# Redesigning a nanobody against G-rich sequence factor 1

The target is the RRM domain of mouse G-rich sequence factor 1.

Target sequence: GVVRLRGLPYSCNEKDIVDFFAGLNIVDITFVMDYRGRRKTGEAYVQFEEPEMANQALLKHREEIGNRYIEIFPSRR

Starting nanobody, numbered sequentially along the chain: QLQLVESGGGLVQAGGSMRLSCAASRNIASFLMGWHRQAPGKQRELVAKIFITSTRYADSVKGRFTISRDNTKNTVYLQMNSLKVEDTAVYYCAAVDFELREEYWGQGTQVTVSS

Here is the predicted structure of the unmutated complex.
């Protein structure tokens, strides 16, 4: 199960995402990068061990990392 | 558009129980559904959310409140047990459509818990 995150602080790292999803087993985190600038865009894909964990992650839609509300959407990749 | 109408609120004594309903104007099976509440002078806060069969609760209501849904009736419920005066608030039903990236809110129903 994969989700797509939007609205991440540009300083957000893997630890921030792991802490945000405490209790859910993450298999992979991929930050979306600006090709030309090689900068984080504020989006990331997070793969969970089980589909139910992705559903649990979606329940955190609009919760905060730092002072930013994080949007979470279902994803196929 | 999606319309949400809450019902079931009212006055209840502390320790009592109450069930809120949220009727949706169309199918909500694929929506993230939730209950939020706002007490006077406070910010609106999450109470409970449900997506498919997965649920999430605010710490203050765990073990006392249960969110559920009946997709055949396009309805979401909040069963509230062991009510406390602190649960007094206007309760709002909310829906998130992930495909359209839109949020919908009901008008709210008042719950008043008296000691």
């Amino acid at each position: 199960g994969v989700v797509r995150l939007r609205g991440l602080p540009y300083s957000c790292n893997e630890k921030d995402i792991v802490d945000f999803f405490a209790g859910l087993n993450i298999v992979d985190i991929t930050f979306v990068m600006d090709y030309r600038g090689r900068r984080k865009t504020g989006e990331a894909y997070v793969q969970f061990e089980e589909p139910e964990m992705a559903n649990q992650a979606l329940l955190k839609h609009r919760e905060e990392i730092g002072n930013r509300y994080i949007e979470i959407f279902p994803s196929r990749r | 558009q999606l319309q949400l109408v809450e019902s079931g609120g009212g006055l209840v004594q502390a320790g009592g129980s109450m069930r809120l309903s949220c009727a949706a104007s169309r199918n909500i099976a694929s929506f993230l559904m939730g209950w939020h509440r706002q007490a006077p002078g406070k910010q609106r806060e999450l109470v409970a959310k449900i997506f498919i069969t997965s649920t999430r609760y605010a710490d203050s209501v765990k073990g006392r409140f249960t969110i559920s849904r009946d997709n055949t009736k396009n309805t979401v419920y909040l069963q509230m047990n062991s009510l406390k005066v602190e649960d007094t608030a206007v309760y709002y039903c909310a829906a998130v459509d992930f495909e359209l990236r839109e949020e919908y809110w009901g008008q709210g129903t008042q719950v008043t818990v008296s000691s």

All structures and binding outcomes here are computed predictions, not measurements.

## Round 1: S54T and F98Y

Binder S54 hydrogen-bonds to target E52 and touches N55 and Q56, while binder F98 nestles among target L58, H61, F73 and P74. Should we expect S54T with F98Y to change binding?

Yes, predicted binding is much worse, with no reliable pose. Either small addition may crowd its site. The starting sequence remains the working design.

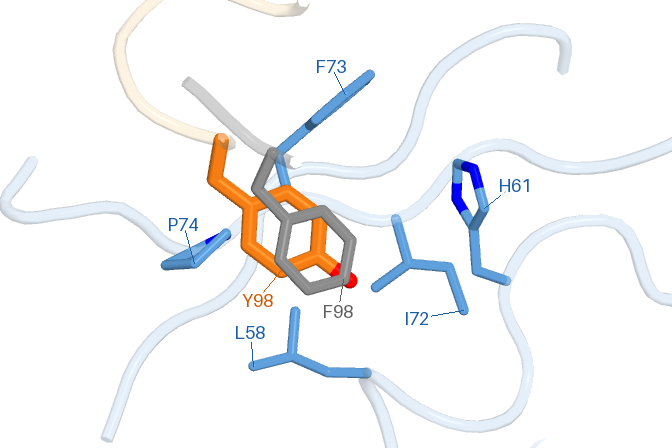
F98Y, old side chain in gray and new in orange, with target L58, H61, I72, F73 and P74 in blue. Here and below, any dashes link polar atoms that lie close in one sampled model; the discussion ignores those that don't recur across predictions.

## Round 2: L32A, I50N, S54R and R101H

Binder L32 rests on target L59, which I50 grazes. S54 bonds to target E52, and R101 touches target F73 near R4 and R6. Which way do these substitutions shift affinity?

Downward, and steeply, in the prediction. No dependable complex emerges to show which change is responsible.

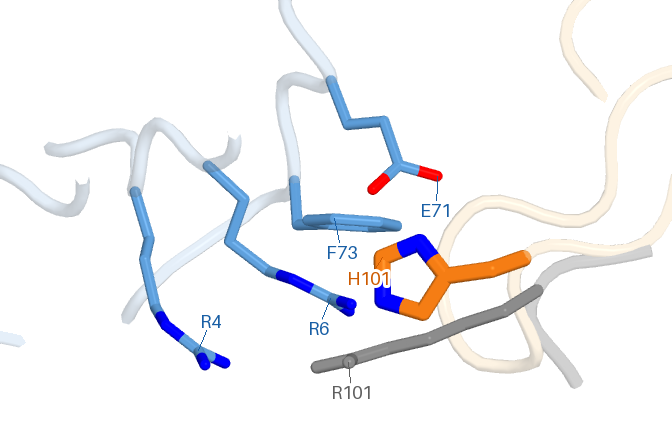
R101H, overlaid on the earlier pose, with target R4, R6, E71 and F73.

## Round 3: L32F and R56F

L32 in CDR1 and R56 in CDR2 both contact target L59; R56 also touches target K60 and pairs with E63. Would two phenylalanines strengthen binding?

No, it is predicted to weaken greatly. The binder's placement becomes uncertain, perhaps because one or both rings are too bulky.

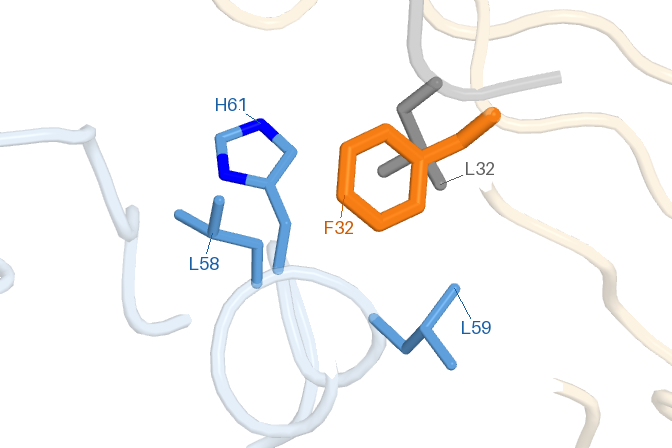
L32F beside target L58, L59 and H61.

## Round 4: S54T, V96H, F98Y and E103G

The first round's pair returns with substitutions at V96, which touches target H61, and E103, which forms a salt bridge with target R62. How well does this variant bind?

Probably far less well, again without a trustworthy pose. The pair already does that alone, so we learn little about the additions.

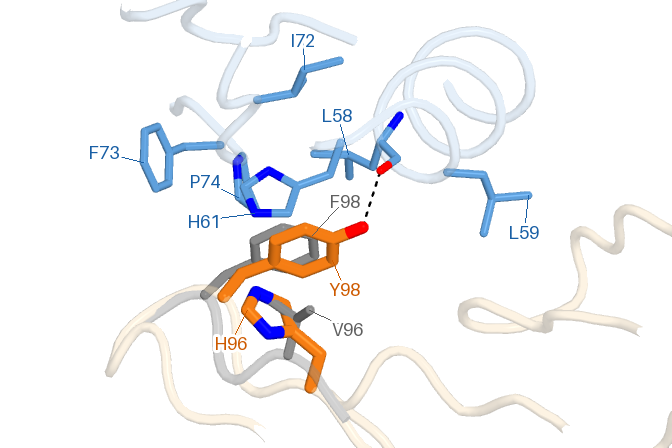
F98Y and V96H with target L58, L59, H61, I72, F73 and P74.

## Round 5: K49I and V96S

Binder K49 lies against target L59 and hydrogen-bonds to the backbone of L59 and H61. V96 touches target H61. What becomes of binding?

It is predicted to be severely impaired. I49 still meets target L59 but cannot make those bonds, and S96 hardly reaches target H61. Binder F51 and R56 also lose some packing. These losses probably add up.

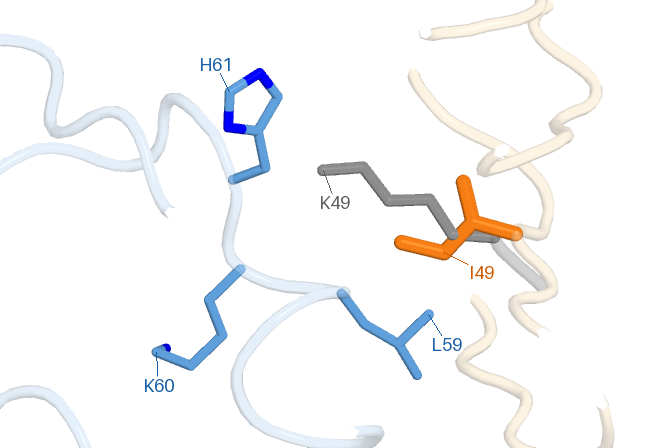
K49I beside target L59, K60 and H61.

## Round 6: F51N, I52R, T55V and F98S

Binder F51 covers target N55, L58 and L59, and F98 fills the patch around target F73. Binder I52 and T55 only skim the target helix. Is binding worse or better?

Far worse, as modelled, with no convincing pose. Removing both aromatic rings plausibly strips away central packing.

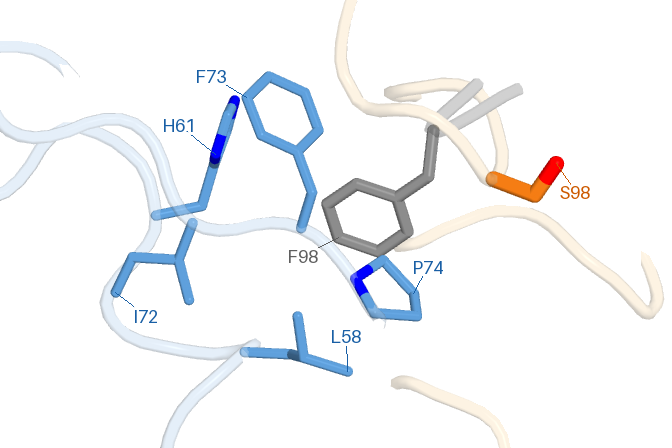
F98S, overlaid on the earlier pose, with target L58, H61, I72, F73 and P74.

## Round 7: F51L and E103K

F51 sits on the target helix, and E103 pairs with target R62. Should leucine and lysine leave binding intact?

No, predicted binding falls sharply and the pose is unresolved. Lysine may repel target R62, though the missing ring could matter too. The working design is still the original.

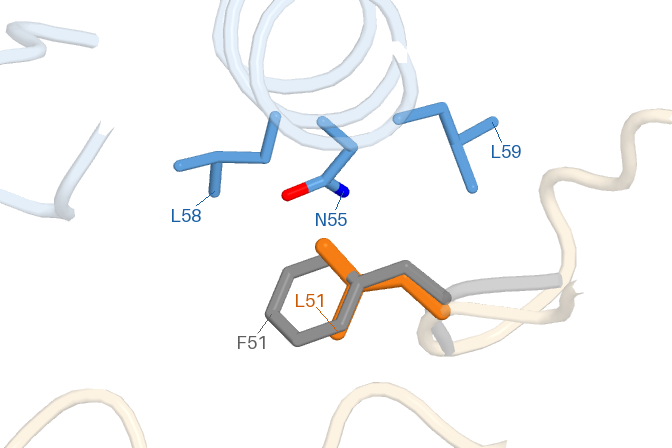
F51L against target N55, L58 and L59.

## Round 8: R56L and R101E

R56 touches target L59 and pairs with E63, but sits against positively charged K60. R101 touches target F73, close to the target's R4 and R6. Which way does affinity move?

Upward; affinity is predicted to rise. E101 forms salt bridges with both target arginines and keeps F73, so turning repulsion into attraction is a likely reason, although the substitutions are not tested separately. L56 retains only target L59. Binder L32 gains target H61, while F51 loses target L59 and S54 its bond to target E52. Both substitutions enter the working design.

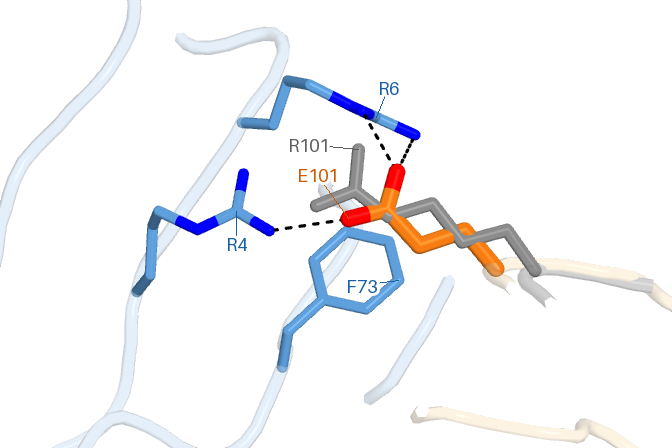
R101E with target R4, R6 and F73.

## Round 9: S54A and E103D

S54 now rests on target L59, and E103 still pairs with target R62. Would these smaller residues strengthen binding?

Yes, modelled binding gets stronger, and both are kept. A54 fits against target N55, Q56 and L59, D103 preserves the salt bridge, and F98 picks up contact with target H61. Alanine may suit a site where serine's hydroxyl no longer has a target partner.

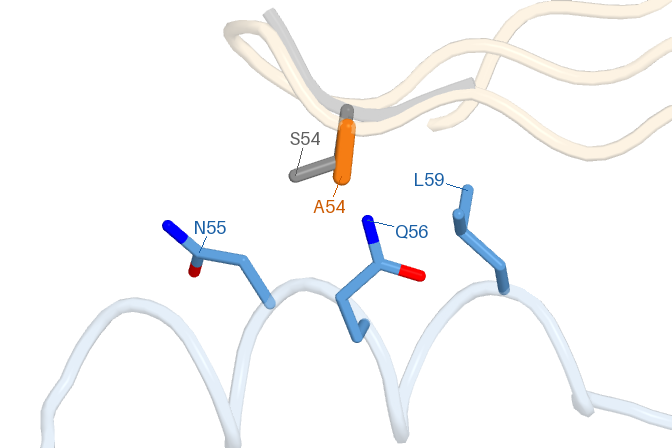
S54A against target N55, Q56 and L59.

## Round 10: T55N and D103E

Binder T55 brushes target Q56 and L59, while D103 pairs with target R62. How well does the binder hold after these swaps?

Probably less well, so neither stays. The asparagine remains peripheral and the salt bridge survives, so the contacts do not explain the drop.

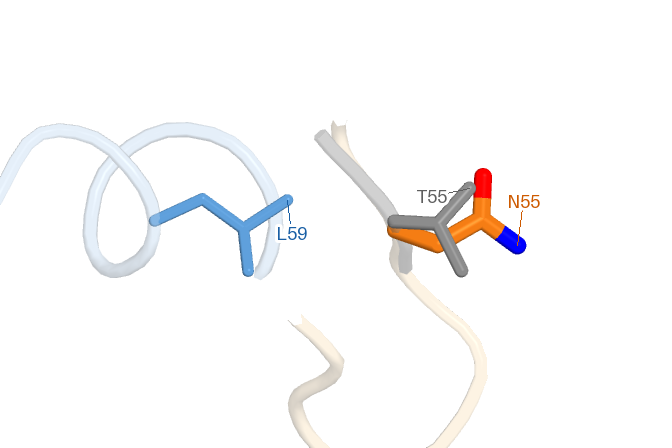
Binder substitution T55N near target L59.

## Round 11: F51Y, I52R, T53G and L56N

In CDR2, F51 contacts target N55 and L58, I52 grazes target N55, T53 has no lasting partner, and L56 touches target L59. How does binding fare?

It is predicted to improve, and all four join the working design. Y51 keeps the ring's contacts, R52 settles onto target N55, G53 stays clear, and N56 largely releases target L59. K49 loses its bond to target H61, and E101 now lies near the target's acidic E71. The new packing or glycine's flexibility may outweigh these costs, but no substitution can take sole credit.

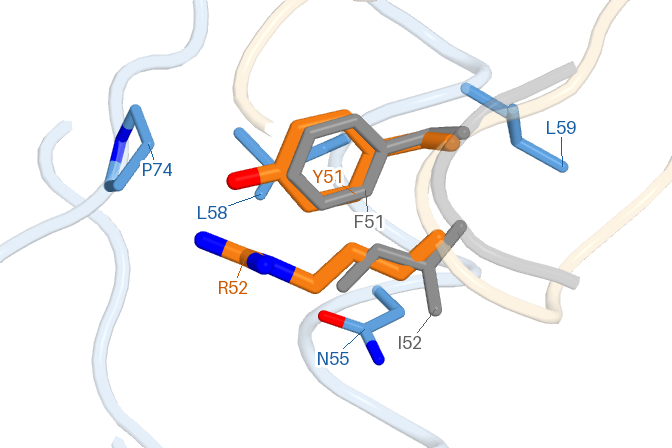
F51Y and I52R with target N55, L58, L59 and P74.

## Round 12: K49A, A54R, F98I and E101D

K49 bonds to the backbone of target L59, A54 hugs the target helix, F98 spans target L58, H61, F73 and P74, and E101 pairs with target R6. Is binding worse or better?

Much worse, in the prediction. The pose shifts, bringing binder Q43 and R44 to target Y69. R54 gains a salt bridge to target E52 and a hydrogen bond to Q56, and D101 keeps glutamate's contacts. However, A49 lacks the backbone bond, I98 holds only target P74, and R52 leaves target N55. The new polar contacts apparently cannot compensate.

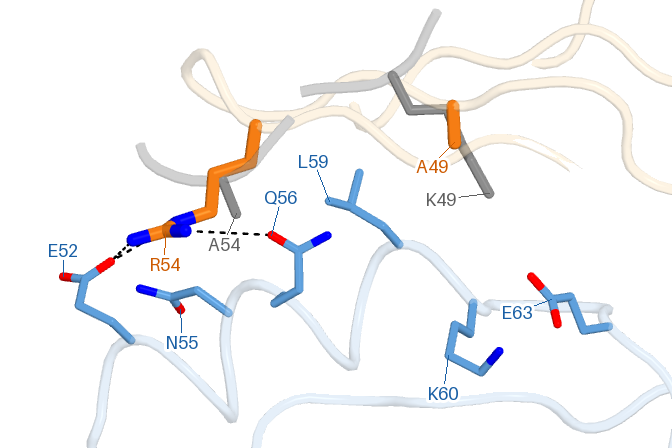
A54R and K49A with target E52, N55, Q56, L59, K60 and E63.

## Round 13: T55Q and F98L

Binder T55 skims target Q56 and L59, while F98 reaches from target L58 to P74. Should we expect binding to change?

Yes, for the worse, as computed. Q55 stays marginal, and L98 keeps target H61, F73 and P74 but loses L58. Leucine probably fills this patch less completely than phenylalanine.

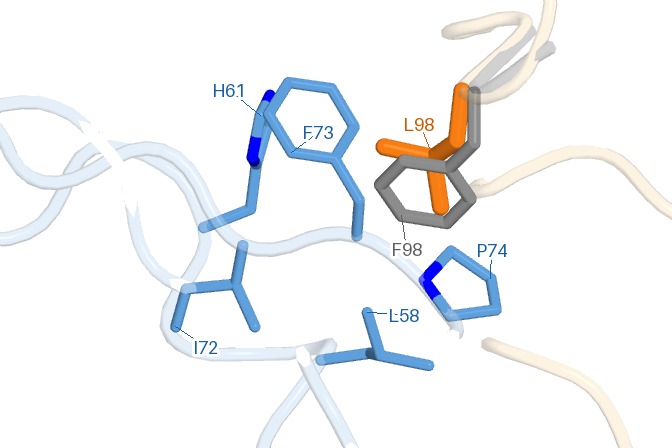
F98L among target L58, H61, I72, F73 and P74.

## Round 14: R52Q and D103S

R52 leans on target N55, and D103 pairs with target R62. Where does affinity go with neutral replacements?

Downward; predicted affinity drops. Q52 maintains the packing, whereas S103 has no stable contact, making the lost salt bridge the likelier cause.

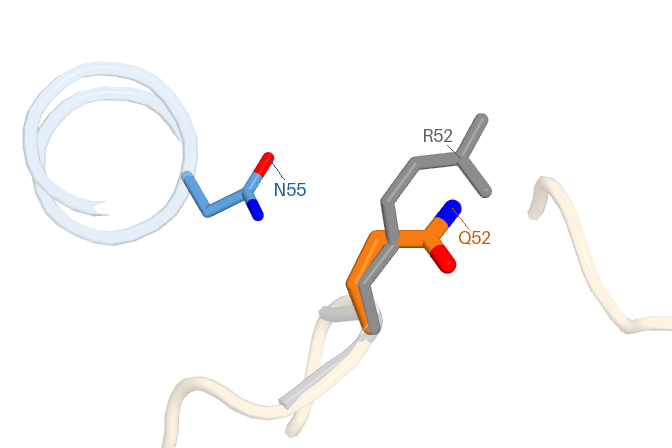
R52Q beside target N55.

## Round 15: I50Y and D103K

I50 scarcely reaches target L59, and D103 supplies the bridge to target R62. Would tyrosine and lysine strengthen binding?

No, it is expected to weaken. Y50 adds no real contact and K103 finds no partner, again suggesting that the acid matters.

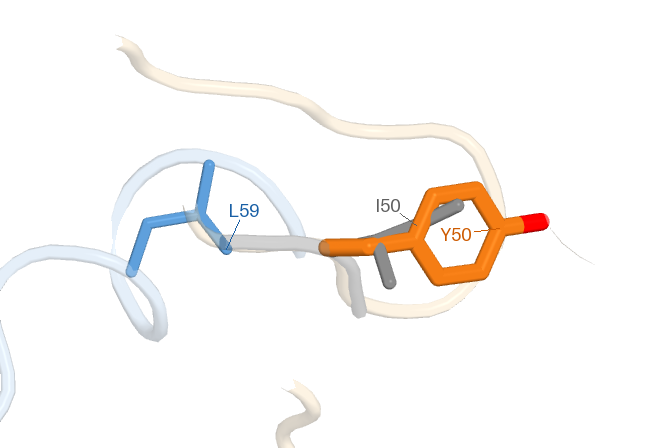
I50Y near target L59.

## Round 16: K49Y, R52L, A54S and N56M

K49 bonds to the backbone of target L59, R52 touches target N55, A54 meets target N55, Q56 and L59, and binder N56 grazes target L59. How well does this variant bind?

Probably far less well. Y49 bonds to the backbone of target H61, M56 contacts target L59, and E101 regains target R4. Yet Y51, L52 and S54 all lose target N55, and F98 loses target H61. That lost packing seems to outweigh the gains.

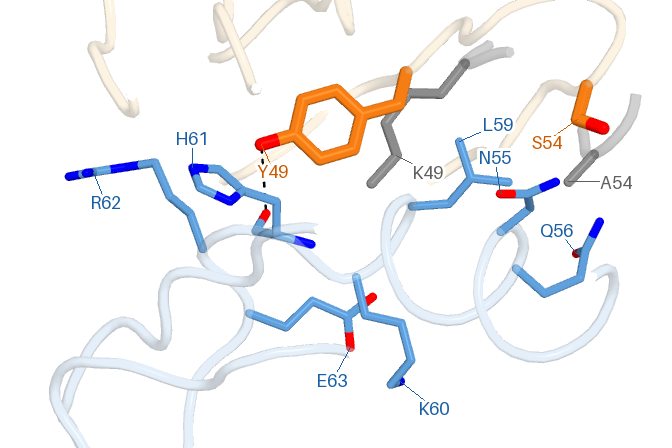
K49Y and A54S with target N55, Q56, L59, K60, H61, R62 and E63.

## What this target wants

The best design comes from round 11, carrying F51Y, I52R, T53G, S54A, R56N, R101E and E103D. It has a confidently modelled interface and is predicted to bind far better than the start.

Final sequence: QLQLVESGGGLVQAGGSMRLSCAASRNIASFLMGWHRQAPGKQRELVAKIYRGATNYADSVKGRFTISRDNTKNTVYLQMNSLKVEDTAVYYCAAVDFELEEDYWGQGTQVTVSS

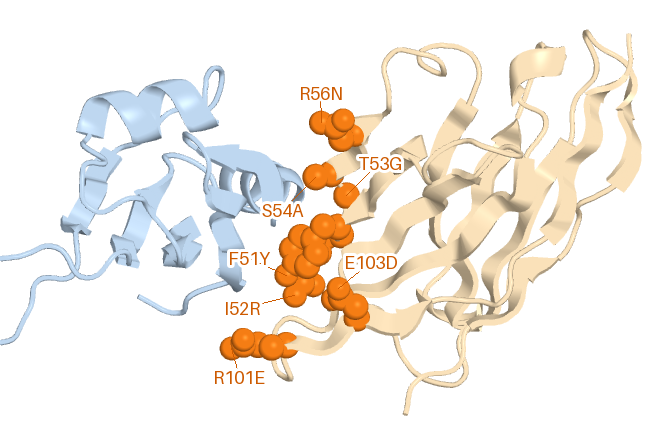
The final complex, with the target pale blue, the binder pale orange and side chains changed from the start as orange spheres.

The predictions favor close packing around the target helix. In CDR2, that means an aromatic ring at 51 against target N55 and L58, a long side chain such as R52 reaching target N55, a small alanine at 54, and K49 bonding to the backbone of target L59. Binder L32 and V96 supply nonpolar contact with target H61.

In CDR3, they favor phenylalanine at 98 across target L58, H61, F73 and P74, plus acids facing the target's arginines: E101 for R6 and D103 for R62.

They disfavor variants that replace binder K49 or F98, remove the ring at 51 or the acid at 103, or trade central packing for new polar contacts. Because the substitutions come in groups, each single-position preference remains an inference.